# Designing a binder for a Raineyella hemerythrin domain protein

A methionine on one of the target's helices lies at the center of this site, ringed by binder side chains. A second methionine and a proline flank it, with charged residues farther out. The target is a hemerythrin domain-containing protein from Raineyella, and the binder is a 94-residue minibinder.

Target sequence: MVERTIVPILEAEHQLIDEDIERFASGSISVEEFRRSMDLLRRHIYVEEAMMFPQLREAGLMMPIMVMEREHGEIWGLLDALDAEIADDSASTDVSKNLEALTTLLASHNAKEEPIVYPVTTTALSDFDAQVVKDFLASGTMPYGWTCAKAT

Starting binder: RRLDRPFTEDELDELVDLAVDKPDFGPDDLPDEIRDVLRRYGDDEYPDALVESGPEFNRLYERYLAEFGGDEAAARAALREVIRQNLERYAALN

Folding the sequences together gives this model.
């Protein structure tokens, strides 16, 4: 549909994820709700690296994608740490520190990605590829066991 | 952190020449002035990112050359703009 480009959908996911991180930090949502939001963040990164970044490179955007992939690796590591720490009741101080690090990193990452990288998608993706991305964002499931390119 | 000044056309043309003629160029192949400008923003990381992009810039040159019917001047001009945009956006991201 003309009114449903990929950029607004991706930005809405940024906002939803940021809000849920804040709500979890304040005790406003459950661990289960937080994990679903972090699963959404992992799927968000999958969409970018598997379905968008290859087309951005084909359009000539190489060096900026390297920055995004590096930061995705840092985000992924924090998600892995939080997953482990939340399962361990004695790790509450580590959860607080890693949650703050995740909040800070995502704020910086999203504030740069939205004005610098996302606008290129409007010309770099064909109408067909943009529709595939939109359909995946609506109802797709990330492949089990996938990790982002710079995950360690 | 943004660039202190735009890269000059001569600097961009030197990078185009490297990508076209020696796409596997290393950090030491970068002209000293260009390497020094890049290092002000991220030590070796910025020059390394440019170096790692060399083969992809070359692939784009070859694609542009085909699109423009073998017109090397047009293909080089298209690549120059790609390189400029990569450098400016990379600096803005860091």

The central methionine is target M63, and the binder approaches it with helices 3 and 4. Every structure and binding outcome here comes from prediction, not measurement. Each variant is built on, and compared with, the best design so far, called the incumbent.

## E45K, E56Q and L93Y

Binder E45 forms a salt bridge with target R70, and binder E56 rests on target M62. Binder L93 nestles among target P64, V67, M68, K112 and I116, its backbone hydrogen-bonded to K112. With these edits, the binder is predicted to bind far less tightly.

K45 pairs with target E71 and E74 instead, while Q56 stays on M62. Y93 touches only target P115 and I116. The ring may be too bulky for leucine's niche, though the charge reversal could also contribute.

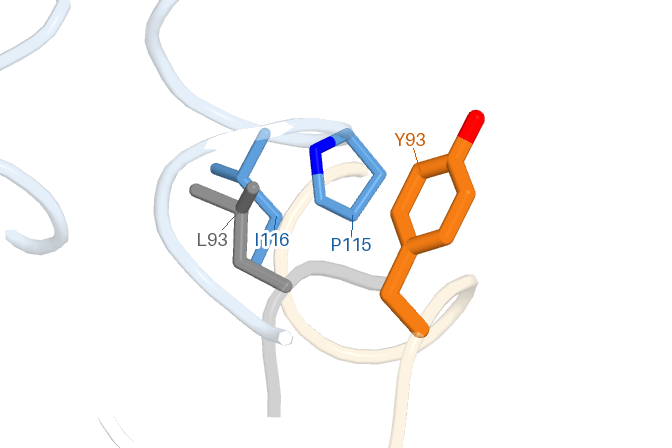
L93Y near target P115 and I116, with the old binder laid onto the new pose, the old side chain gray, the new one orange and target residues blue. In every panel, a dashed line is a polar contact in that particular model; a bond that most other predictions lack is treated as absent in the text.

## F57H and N86G

Binder F57 lies against target M62. Binder N86 touches target M63 and hydrogen-bonds to the target backbone at G60, M62 and M63. If these edits are applied, predicted binding goes down.

H57 still meets M62, but G86 only grazes target M63 and P64. Glycine has no side chain to make those hydrogen bonds and tends to loosen helices, a plausible cost alongside the more polar histidine.

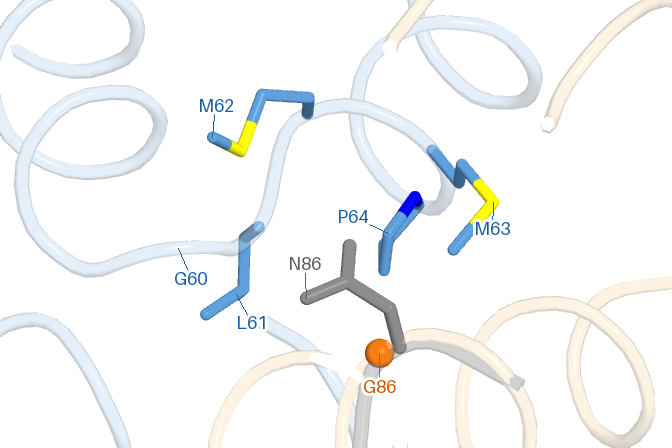
N86G beside target G60 through P64.

## Y64R and R89L

Binder Y64 has no lasting contact with the target, while binder R89 leans on target P64 and I116. With these edits in place, the binder is predicted to outperform the incumbent, and both are carried forward.

L89 keeps the same partners, and binder N86 now reaches P64, although binder L93 leaves target M68. Leucine probably suits this nonpolar patch better than a charged arginine. Binder R64 stays off the target, but an indirect contribution cannot be excluded.

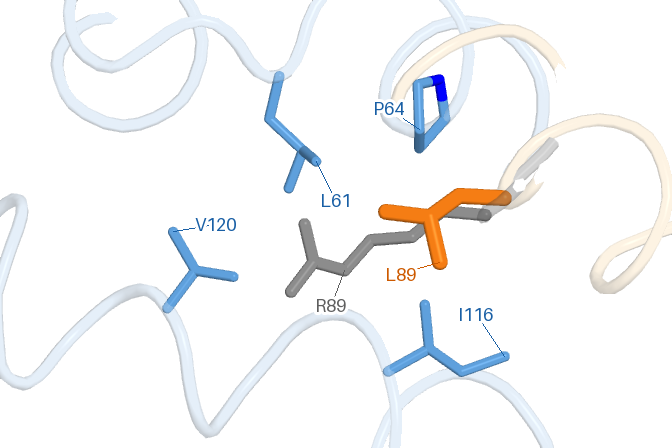
R89L with target L61, P64, I116 and V120.

## F57L and L93G

Binder F57 covers target M62, and binder L93 sits among target P64, V67, K112 and I116. The predicted effect on affinity is strongly detrimental.

L57 still touches M62, but G93 merely brushes K112 and I116, and binder N86 and L89 both lose P64. Emptying the niche likely unseats this end of helix 4, though the edits are not tested separately.

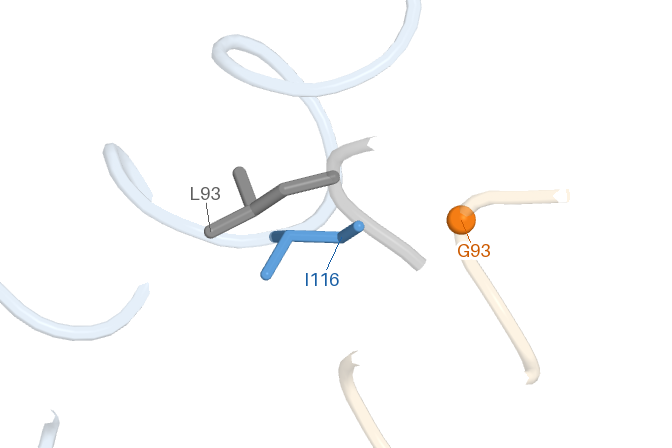
L93G near target I116, with the old binder laid onto the new pose.

## E56Y, L60Y and N86L

Binder E56 touches target R57 and M62, binder L60 touches M62, and binder N86 hydrogen-bonds to the target backbone. With these edits, the binder is expected to bind much more weakly.

The modelled complex is too uncertain to read contacts from. Leucine is close to asparagine in size but lacks its amide, so it could leave target backbone groups buried without partners. The tyrosines may also play a part.

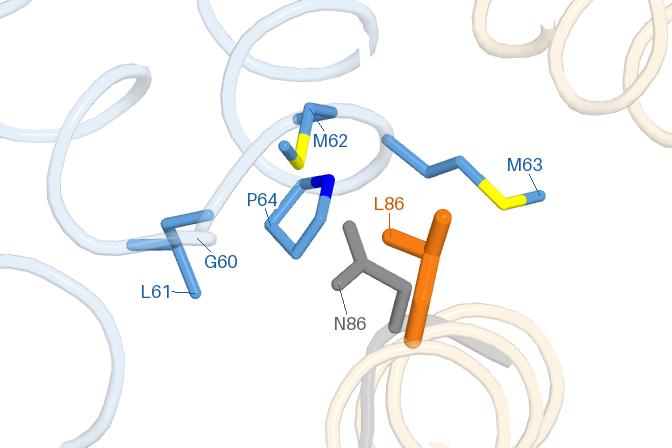
N86L beside target G60 through P64, with the variant laid onto the earlier design's pose.

## E45M, L93Y and N94E

Binder E45 and N94 both engage target R70, by a salt bridge and a hydrogen bond, and N94 also touches target V67. Binder L93 fills its niche beside target P64. If these edits are applied, predicted binding drops sharply.

M45 lies against V67 and R70 without a charge to pair, and E94 finds no stable partner. Y93 keeps only target K112 and I116, while binder N86 and L89 lose P64. Tyrosine again seems a poor fit, although the altered contacts to R70 may matter too.

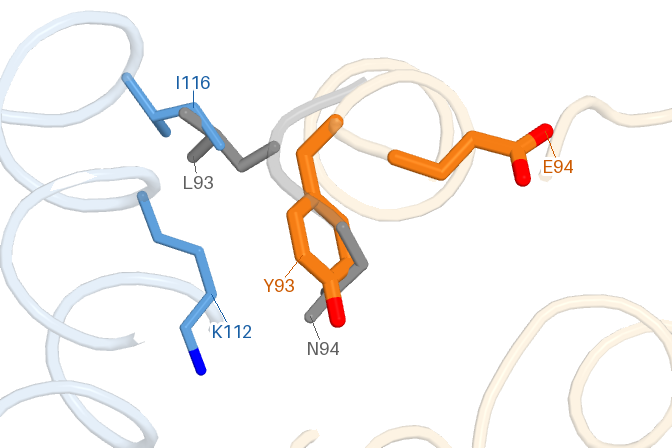
L93Y and N94E near target K112 and I116, with the old binder laid onto the new pose.

## E45Y and L87Y

Binder E45 pairs with target R70, and binder L87 presses against target M63. With these edits in place, the binder is predicted to underperform the incumbent.

Y45 touches R70 but cannot form a salt bridge, and Y87 only skims M63. Either the lost charge pair or the poorer fit around the methionine could account for the decline.

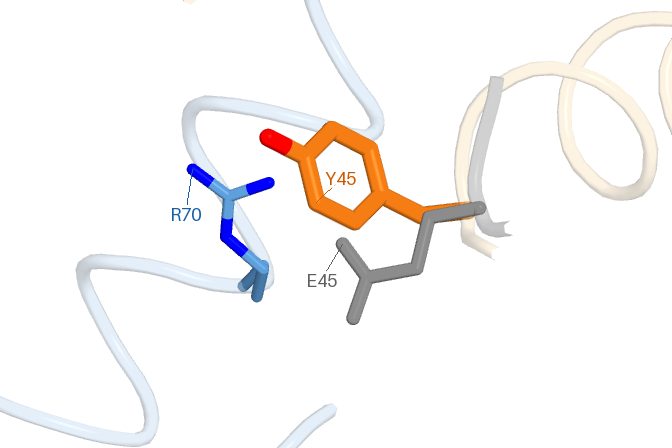
E45Y beside target R70.

## A49I and L50M

Binder A49 sits against target M66, and binder L50 against target M63. The expected effect on affinity is a large loss.

I49 meets target M63 and R70 instead, and M50 stays on M63. Binder N86 loses target P64, and binder N94 loses its hydrogen bond to R70. A branched side chain in alanine's place may crowd the interface, though the methionine could share responsibility.

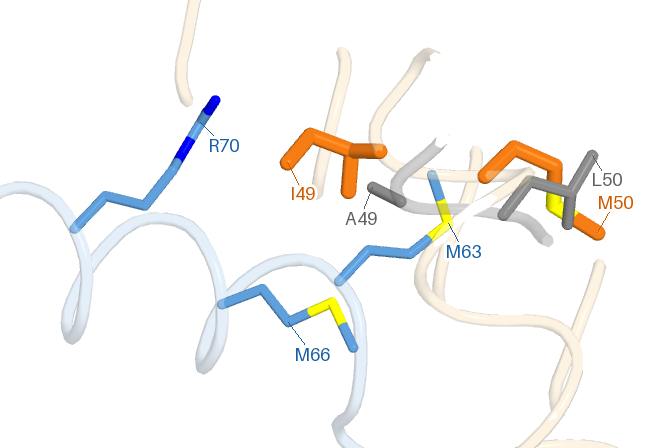
A49I and L50M with target M63, M66 and R70.

## E45K, E56K and L93E

Binder E45 pairs with target R70, binder E56 lies against target R57 and M62, and binder L93 occupies its largely nonpolar niche. With these edits, the binder is predicted to hold the target far less tightly.

No reliable binding arrangement emerges. Chemistry suggests that each edit is unfavorable: the lysines replace acids next to target arginines, and E93 brings a charge toward target P64, V67 and I116.

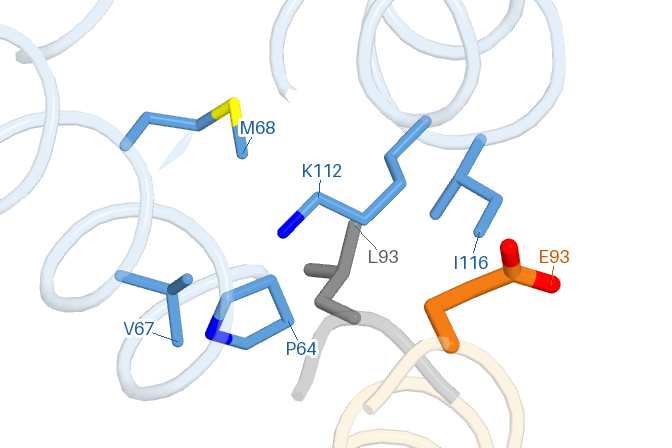
L93E among target P64, V67, M68, K112 and I116, with the variant laid onto the earlier design's pose.

## Y46M, S53A and R59A

Binder Y46 contacts target M63, binder S53 lightly brushes target M62, M63 and M66, and binder R59 has no persistent target contact. If these edits are applied, predicted binding goes up, and this variant becomes the incumbent.

M46 and A53 touch what their predecessors did, A59 stays clear, and binder D43 gains a salt bridge with target R70. Flexible methionine may fit M63 better, and alanine favors helices and suits nonpolar surroundings. The contacts do not single out one edit.

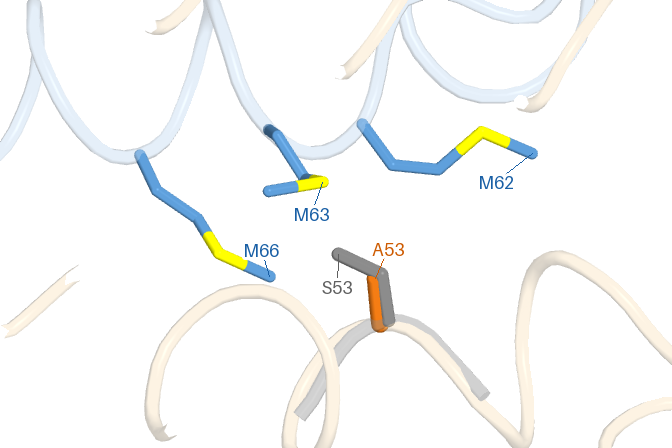
S53A facing target M62, M63 and M66.

## N86E, L89F and Y90L

Binder N86 hydrogen-bonds to the target backbone, binder L89 covers target P64 and I116, and binder Y90 spans target M63 and V67. With these edits in place, the binder is predicted to fall far short of the incumbent.

Its position on the target is unresolved. Glutamate cannot donate hydrogen bonds as asparagine does, and would probably bury a charge. The size changes at binder positions 89 and 90 may add to the damage.

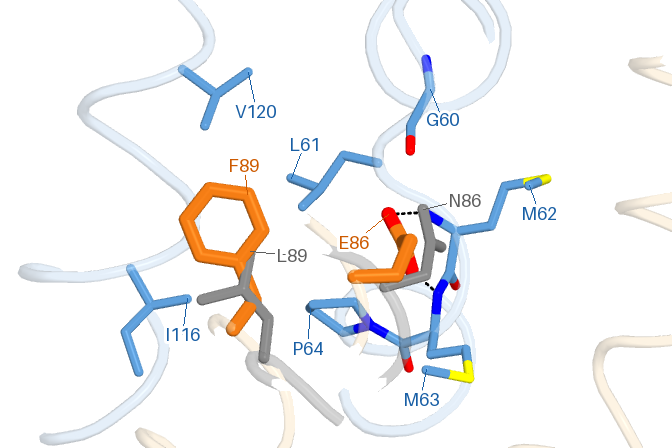
N86E and L89F near target G60 through P64, I116 and V120.

## E56N, L87P and Y90F

Binder E56 now forms a salt bridge with target R57 and touches target M62. Binder L87 and Y90 border target M63, with Y90 also on V67. The computed effect on affinity is severely detrimental.

The prediction settles on no trustworthy pose. Proline is the leading suspect, since it disrupts helical hydrogen bonding and here lies directly after binder N86. The loss of E56's charge and Y90's hydroxyl cannot be judged separately.

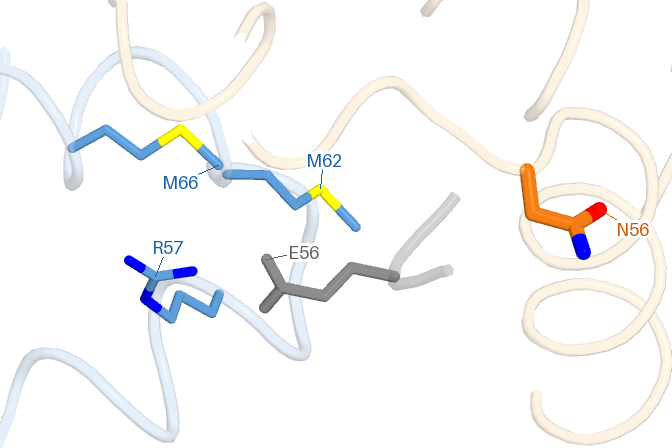
E56N near target R57, M62 and M66, with the variant laid onto the earlier design's pose.

## G26I and L93M

Binder G26 is a loop residue with no regular target contact, and binder L93 touches target P64, V67, K112 and I116. With these edits, the binder is predicted to bind about as tightly, so the incumbent stays.

I26 remains off the target. M93 retains leucine's contacts, including the backbone hydrogen bond, and adds target M68. Binder D43, N86 and N94 lose touch with target R70, P64 and V67, respectively, perhaps offsetting that gain.

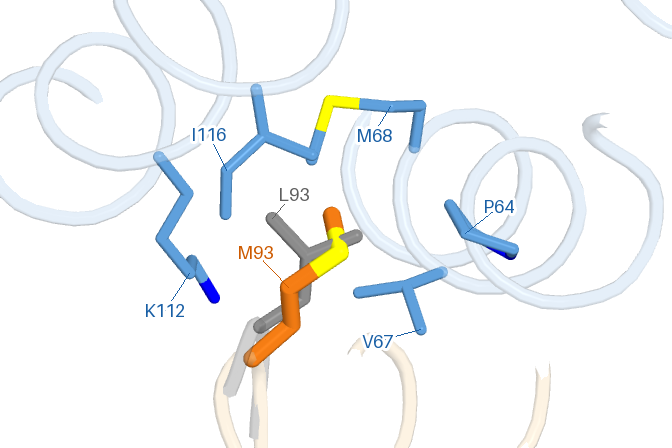
L93M among target P64, V67, M68, K112 and I116.

## E62Q, R80K and L93M

Binder E62 and R80 make no sustained contact with the target, while binder L93 sits in the niche by target V67. If these edits are applied, predicted binding stays roughly flat, and none is kept.

Binder Q62 and K80 remain uninvolved, and M93 brings the same gains and losses as before. A similar result with different companions suggests that methionine, flexible and nonpolar, can stand in for leucine.

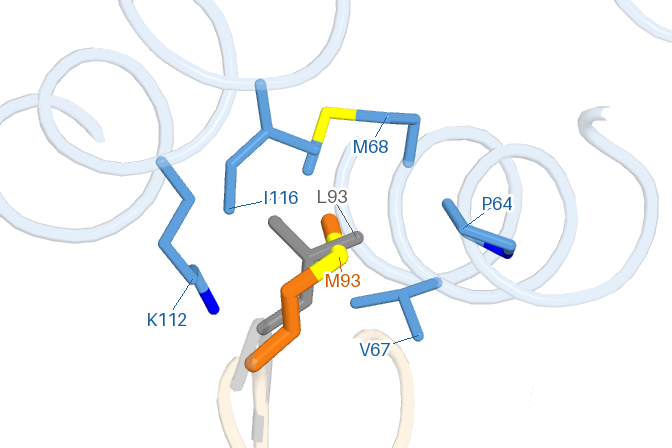
L93M with target P64, V67, M68, K112 and I116.

## L60Y and L93M

Binder L60 rests on target M62, and binder L93 lies between target P64 and I116. With these edits in place, the binder is predicted to roughly match the incumbent, which is retained.

Y60 touches target G60 as well as M62, and M93 again reaches M68. Binder E52 gains a salt bridge with target K150 as binder D43 loses its own with R70. Tyrosine seems tolerated here, which shifts suspicion for the earlier loss with L60Y toward E56Y and N86L.

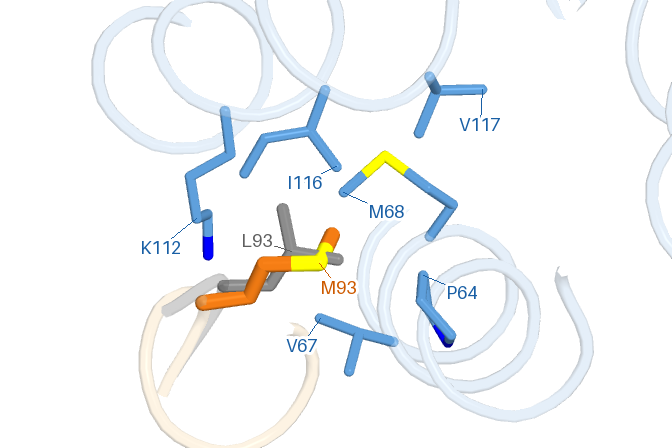
L93M surrounded by target P64, V67, M68, K112, I116 and V117.

## L60K, A92I and L93G

Binder L60 touches target M62, binder A92 has no consistent target contact, and binder L93 fills its niche. The predicted effect on affinity is strongly unfavorable.

K60 keeps M62 and hydrogen-bonds to the backbone of target E58, which binder R63 releases. I92 stays clear, and G93 scarcely reaches target K112 and I116. Binder E45 pairs with K112 but also nears the like charge of target E71. Both variants with G93 fare badly, pointing to the vacated niche as a likely cause.

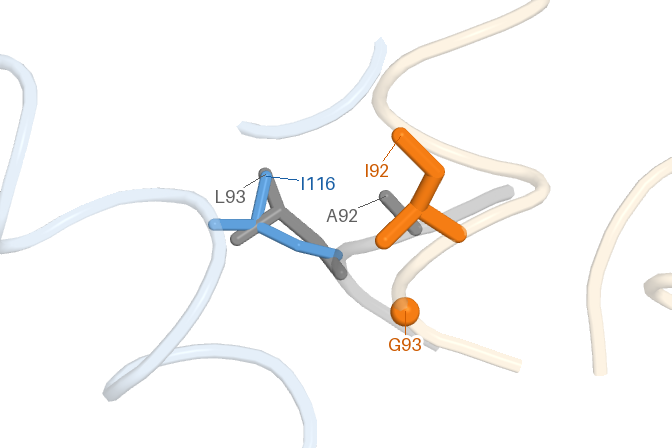
L93G and A92I near target I116, with the old binder laid onto the new pose.

## The final design

The best design overall carries Y46M, S53A, R59A, Y64R and R89L. It is predicted to bind better than the start, with a confidently modelled interface.

Final binder: RRLDRPFTEDELDELVDLAVDKPDFGPDDLPDEIRDVLRRYGDDEMPDALVEAGPEFNALYERRLAEFGGDEAAARAALREVIRQNLELYAALN

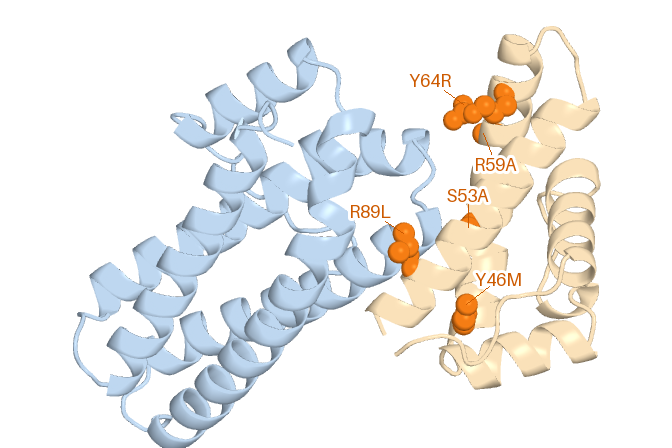
The final complex, with the target pale blue, the binder pale orange and side chains that differ from the start as orange spheres.

## What this target wants from a binder

The predictions favor a close, nonpolar fit around the target's methionines. Binder M46, L50, F57, L87 and Y90 surround target M63, while binder F57 and L60 cover target M62, with room for tyrosine at binder position 60. Small residues at binder positions 49 and 53 appear to suit the tight approach.

On helix 4, they favor asparagine at binder position 86, hydrogen-bonding to the target backbone, and leucine at 89 against target P64 and I116. Binder position 93 seems to need a medium-sized nonpolar side chain, leucine or methionine. At the rim, they favor acidic binder D43 and E45 facing target R70, and binder E56 facing target R57.

The edits to avoid, on these predictions, are replacing binder N86, removing or reversing the charges at 45 and 56, adding bulk at 49, putting proline or tyrosine at 87, and placing glycine, tyrosine or glutamate at 93. Because every variant combines edits, these preferences remain inferences, best supported where a position is changed repeatedly.